The binder covers a mostly helical surface of the vertebrate Factor VIII intron 22 protein, where a tryptophan, a methionine and several aliphatic side chains lie among serines and acidic residues. It is a 65-residue minibinder that meets this surface with its first helix and the loop that follows.

Target sequence: MEFNSDKCEEMNKPGEASVHFQRAAELQSQVPIECLLSLGKVATCKIITRDYDGALAVFTEMQLLAQEKGLQVQGTCTPVGAFMDVIARCEVSRVLLLMLLQPPPQKLLPEHAQTLEKYDWESFDSHSQVNYLPENVFLLLQSVVMACQEKDLESLKVLQVELWPLLTPEQNHLLHLVLQEVLAPSGRGV

Starting design: SPLSPEEIEERIREGLIRLEKIFIMRVRLLFIQFENGKISEEELAESVQDEYEEAEEKAEEILAQ

Folding the sequences together gives this model.
Amino acid sequence: MEFNSDKCEEMNKPGEASVHFQRAAELQSQVPIECLLSLGKVATCKIITRDYDGALAVFTEMQLLAQEKGLQVQGTCTPVGAFMDVIARCEVSRVLLLMLLQPPPQKLLPEHAQTLEKYDWESFDSHSQVNYLPENVFLLLQSVVMACQEKDLESLKVLQVELWPLLTPEQNHLLHLVLQEVLAPSGRGV
Amino acid sequence: SPLSPEEIEERIREGLIRLEKIFIMRVRLLFIQFENGKISEEELAESVQDEYEEAEEKAEEILAQ
């Protein structure tokens, strides 16, 4: 089977692909799950092009939309399964991107601060607020946040091993970047 | 300018709180590794003791400032 050059070029030119996926998401506004899938491709393209602030923004939009539409479809406070999968992907990716970007307090948007608060060791009943994540993933991610704050590279290496089978390849790539940032800091948290 | 006594006490307090959080996180990781079958019960006990001794050593260094 020959590798299709048009599809390969689209994946090899993520900036151009990001524009096409963004337009598709806009045209799909009436079909929420398809819109979310297109936004997911936008976020992936932004990660490939190292636009981590842009990827964070897209995942944040995706999570809010998935939470809103999941409640509307079900008519309850609990989002339906497909939307819960999107919410979980967005939450994990956003936490990893925030650990990579390390925004200073004056640049930390309220929605990001609220998300990170769920992973604070001192938070009351923290896991119940993230019921879309398996408990083991939540606890390991909470440990990643702590290890990043304390610059504990040894623990981060263990966490990477334990998280490897639980995360997507994209999320494992982000976690690898987080470890590299801790090992060789940029000096400004970016 | 030199740190005030109050600033020194706050740095010690913050250091001890940080040390405790790191200790708890590392012990949690050891239990996770044990539950996943990656270390034995004997290795878990030895590693927890090692982490405790290291934390005590660092706490003494922080308090000696």

All structures and effects on binding described here come from computation, not experiment. Each candidate is compared with the reference, the best design so far, which is initially the starting design. Edits are always in the binder, and residues numbered above 100 belong to the target.

M25S+L29Q changes two residues of the first helix: Met25, which lies against the target's Trp121, Ser143, Met146 and Ser155, and Leu29, which touches Ser155 and Leu159. The candidate is predicted to bind worse and is dropped. The model cannot place it reliably, so its contacts are unknown. Making both side chains polar probably costs hydrophobic packing, though their effects cannot be separated.

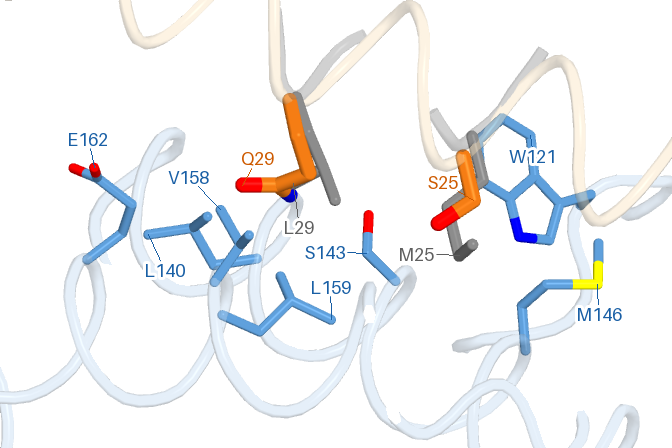
M25S+L29Q laid onto the reference pose near Trp121, Met146 and Leu159, with old side chains gray, new ones orange and target residues blue. The close-ups each come from a single predicted structure, whose polar contacts are dashed; a bond that most other predictions lack is treated as absent in the text.

K38H replaces a loop lysine that forms a salt bridge with the target's Glu162. By the model, this candidate is far more likely to bind, and it becomes the reference. His38 hydrogen-bonds to Glu162. Elsewhere, Arg28 gains a hydrogen bond to Ser143, Leu29 reaches Val158 and Gln33 meets Glu162. The shorter histidine may let the helix settle more closely while keeping a polar link to the glutamate.

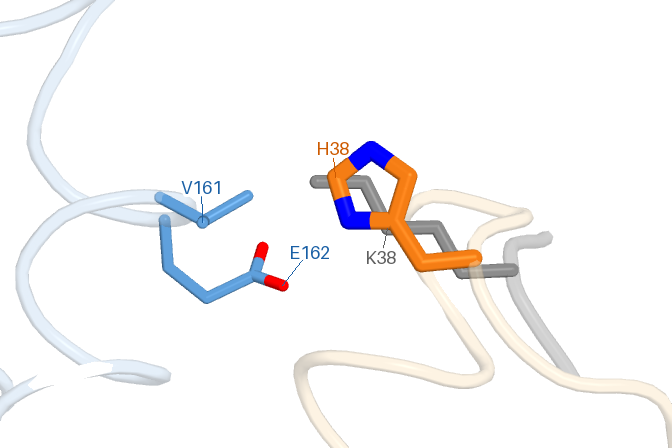
K38H beside the target's Val161 and Glu162.

I24L swaps the isoleucine resting on the target's Trp121 for its isomer. The edit is predicted to be helpful and is carried forward. Leu24 still rests on Trp121, while Ile32 loses its contact with Glu162. The contacts do not explain the gain, although leucine generally suits a helix better than β-branched isoleucine.

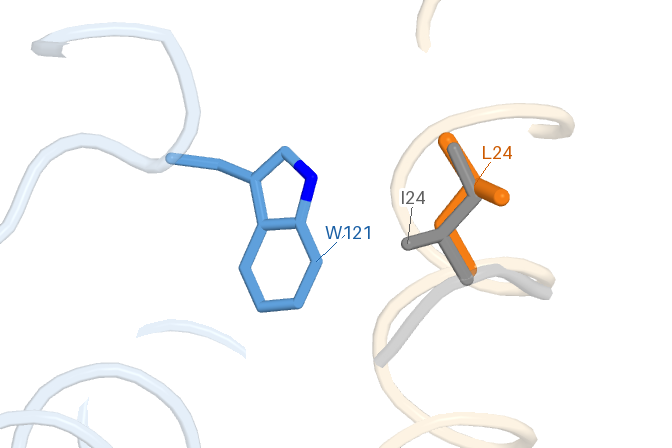
I24L next to the target's Trp121.

L29Y puts tyrosine in place of the leucine that now touches Ser155, Val158 and Leu159. Predicted binding is far worse, so Leu29 stays. No dependable bound arrangement emerges. The rigid ring may be too large for the space that leucine fills.

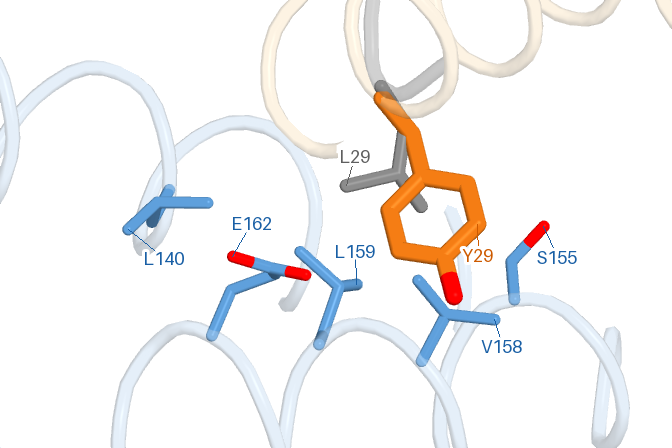
L29Y laid onto the reference pose, with the target's Ser155, Val158 and Leu159.

R26V+Q33I alters Arg26, which forms a salt bridge with Asp152, and Gln33, which lies against Val158 and Glu162. The pair is predicted to be very harmful and is not kept. The model leaves the binder's placement uncertain. Losing the charge pair is a plausible cause, as is adding two β-branched residues to the helix, but neither edit is tested alone.

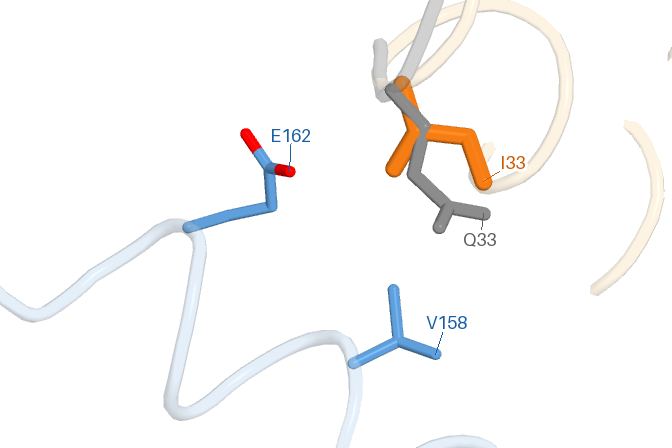
The Q33I edit with the target's Val158 and Glu162.

I22V+Y52E shortens Ile22, which touches Glu150, and replaces Tyr52, a second-helix residue with no lasting target contact. This candidate is predicted to bind better, and both edits enter the reference. Val22 still touches Glu150, and Glu52 makes no consistent contact with the target. These contacts offer no explanation, and the gain could come from either edit or both.

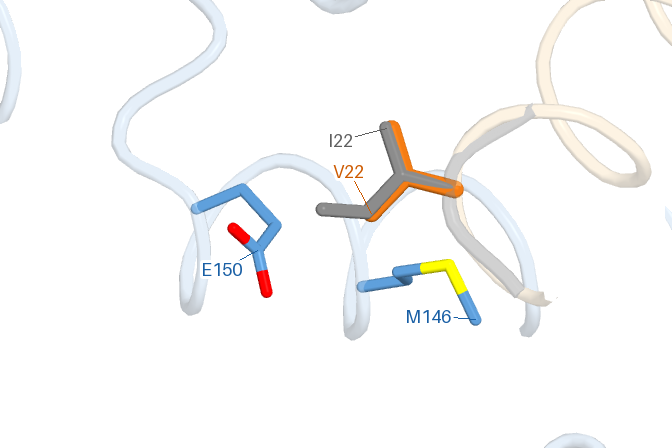
The I22V edit near the target's Met146 and Glu150.

L19A trims a first-helix leucine that has no regular partner on the target. The edit is predicted to be harmless but brings no clear gain, so the reference keeps Leu19. Ala19 also lacks a partner, which suggests that this side chain matters little to the interface.

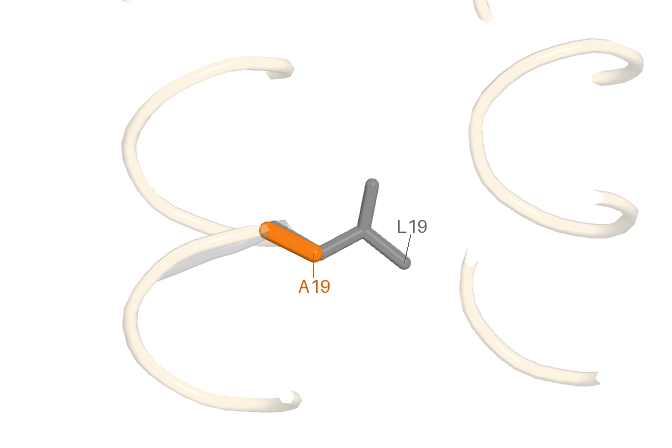
L19A, with no target residue close enough to be drawn.

R18H replaces an arginine that both lies against Glu150 and forms a salt bridge with it. The model rates the candidate less likely to bind, and Arg18 stays. His18 touches Glu150 and hydrogen-bonds to it, but histidine is mostly neutral and probably cannot replace the attraction between opposite charges.

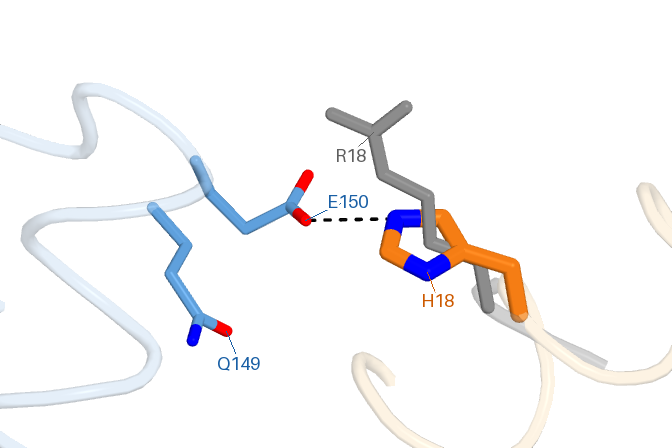
R18H beside the target's Gln149 and Glu150.

R18Y+V22A changes that same arginine along with Val22, its neighbour on Glu150. The candidate is predicted to bind far worse and is set aside. Tyr18 contacts Met146 and Glu150, with a hydrogen bond in place of the salt bridge, while Ala22 only grazes those two residues. Arg28 also loses its packing against Trp121, and Gln33 against Glu162. Lost charge and looser packing could both contribute.

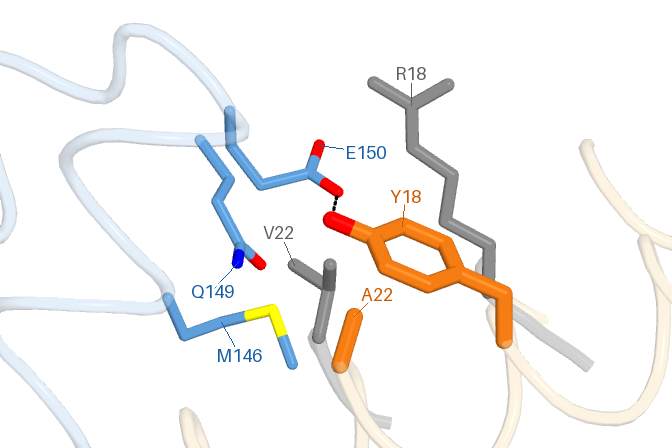
R18Y+V22A with the target's Met146, Gln149 and Glu150.

R18Y alone replaces the arginine paired with Glu150 and leaves Val22 in place. It is predicted to be very harmful, and the reference stands. Tyr18 again touches Met146 and Glu150 and hydrogen-bonds to the latter, and Val22 now reaches Met146. The tyrosine is thus enough for a large predicted loss without V22A. Taken with R18H, this suggests that a hydrogen bond is a poor substitute for positive charge here.

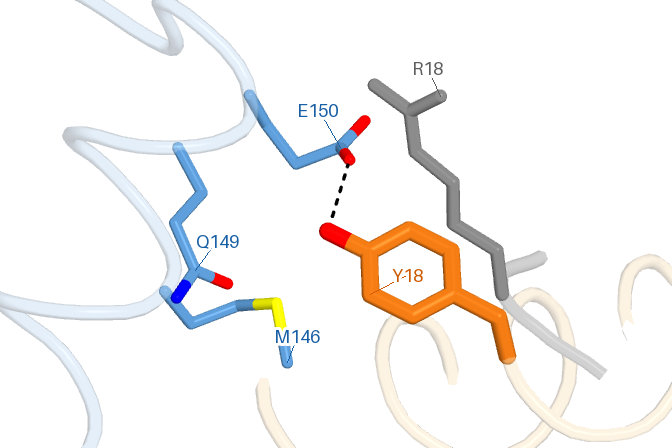
R18Y near the target's Met146, Gln149 and Glu150.

V22Y+Q33V enlarges Val22, which touches Glu150, and shortens Gln33, which touches Val158 and Glu162. By the model, binding is about as likely as before, and neither edit is adopted. Tyr22 spreads over Met146, Ala147, Glu150 and Asp152, hydrogen-bonding to Asp152, while Val33 keeps only Glu162. Arg26 gains a hydrogen bond to Ser155, but packing is lost between Arg18 and Glu150, Lys21 and Met146, and Leu29 and Ser155. The gains and losses may cancel.

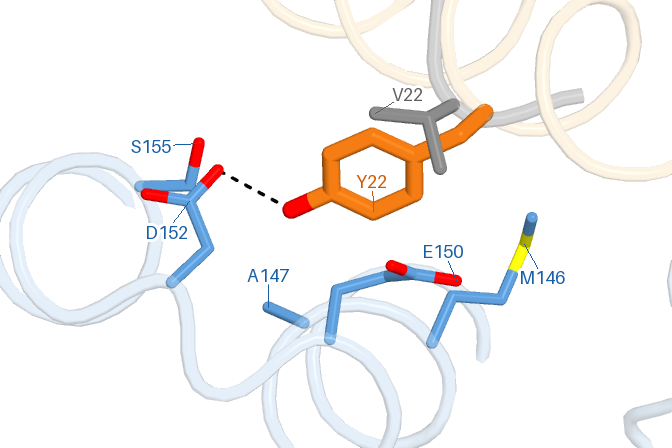
The V22Y edit among the target's Met146, Ala147, Glu150 and Asp152.

M25W places tryptophan where methionine now sits against Trp121, Ser143, Met146 and Ala147. The model finds this candidate far less likely to bind, so Met25 remains. Trp25 keeps those partners, adds Glu150, Asp152 and Ser155, and hydrogen-bonds to Ser143. However, Arg28 loses its hydrogen bonds to Ser143 and the Leu139 backbone, and Arg18 its packing against Glu150. The bulky ring seems to make its contacts at the expense of its neighbours.

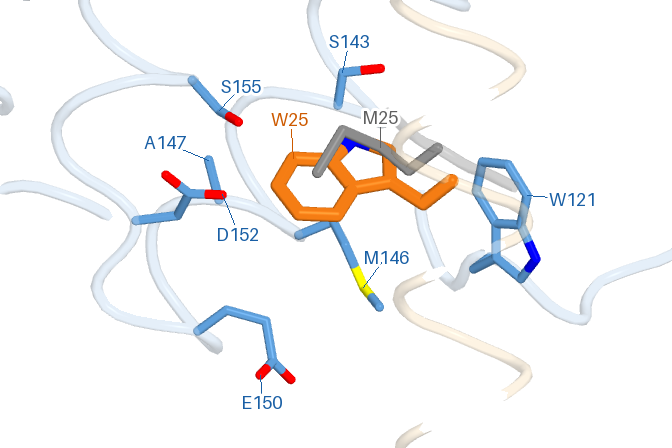
M25W with target residues including Trp121, Ser143, Met146 and Ala147.

I32Q puts a polar amide in place of the isoleucine touching the target's Leu140. Predicted binding is worse, and Ile32 is retained. Gln32 still reaches Leu140, but a hydrocarbon side chain is probably the better partner for a leucine.

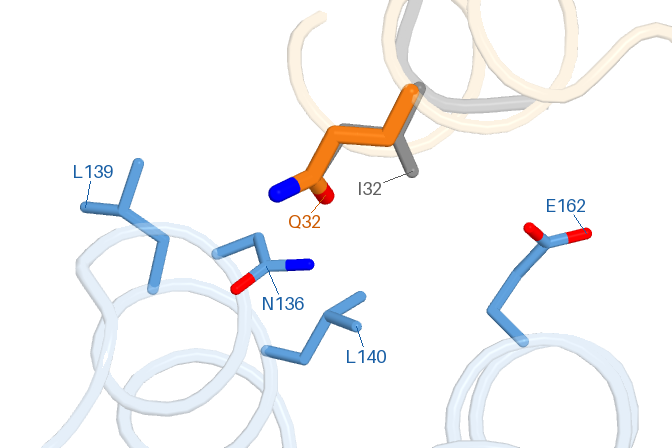
I32Q near the target's Leu139, Leu140 and Glu162.

M25Q+L29F changes Met25, set against Trp121, Ser143, Met146 and Ala147, and Leu29, set against Ser155, Val158 and Leu159. The combination is predicted to be very harmful and is discarded. The model settles on no trustworthy complex. Added polarity at position 25, added bulk at position 29, or both could be responsible.

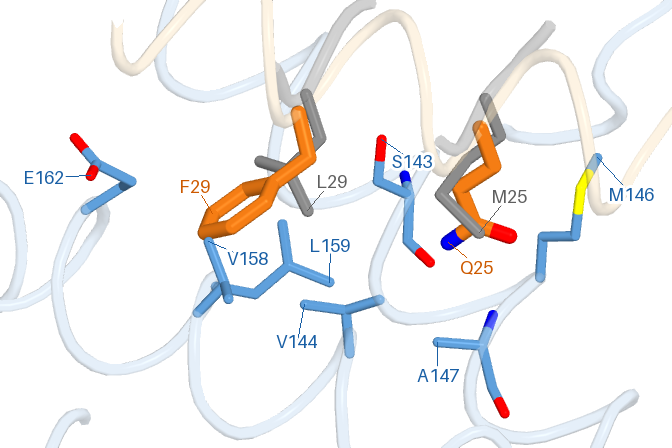
M25Q+L29F laid onto the reference pose near the target's Ser143, Met146, Val158 and Leu159.

L29F changes only the leucine against Ser155, Val158 and Leu159. This candidate is predicted to bind far worse, leaving the reference unchanged. Its position on the target is again unresolved, so phenylalanine suffices for a large predicted loss without M25Q. Since tyrosine behaves alike, the likely problem is the size and shape of the ring rather than tyrosine's hydroxyl.

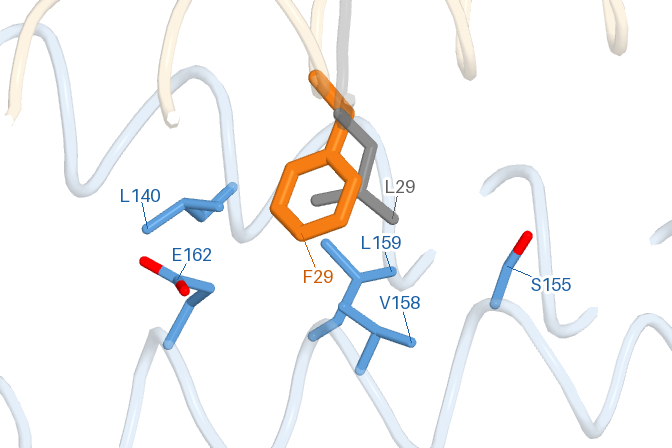
L29F with the target's Ser155, Val158 and Leu159.

The best design overall carries I22V+I24L+K38H+Y52E. It is predicted to bind far better than the starting design, and its interface is modelled with confidence.

Final design: SPLSPEEIEERIREGLIRLEKVFLMRVRLLFIQFENGHISEEELAESVQDEEEEAEEKAEEILAQ

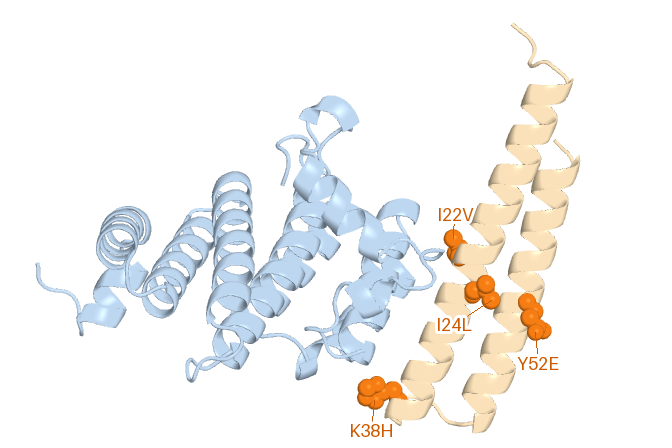
The whole final complex, with the target pale blue, the binder pale orange and the side chains that differ from the start as orange spheres.

Against this target, the predictions favor a helix with medium-sized, nonaromatic hydrophobic side chains along its contact face: Leu24 on Trp121, Met25 among Trp121, Ser143, Met146 and Ala147, Leu29 against Ser155, Val158 and Leu159, and Ile32 on Leu140.

Around them, the favored design meets the target's acidic residues with positive charges: Arg18 with Glu150, Lys21 with Glu122 and Arg26 with Asp152. Only Arg18 among these is tested in isolation. Charge is not preferred everywhere, since at Glu162 the model favors a hydrogen-bonding histidine over lysine at position 38, alongside Gln33 and Asn36. Arg28, never edited, lies against Trp121 and hydrogen-bonds to Gln142, Ser143 and the Leu139 backbone. Position 19 tolerates alanine, and position 22 appears adaptable, though it is only ever changed in pairs.

The predictions argue against aromatic rings at position 29, tryptophan at 25, polar residues at 25 and 29 together, glutamine at 32, and giving up the charge at 18. A larger side chain that touches more of this surface is not, for that reason alone, predicted to bind better.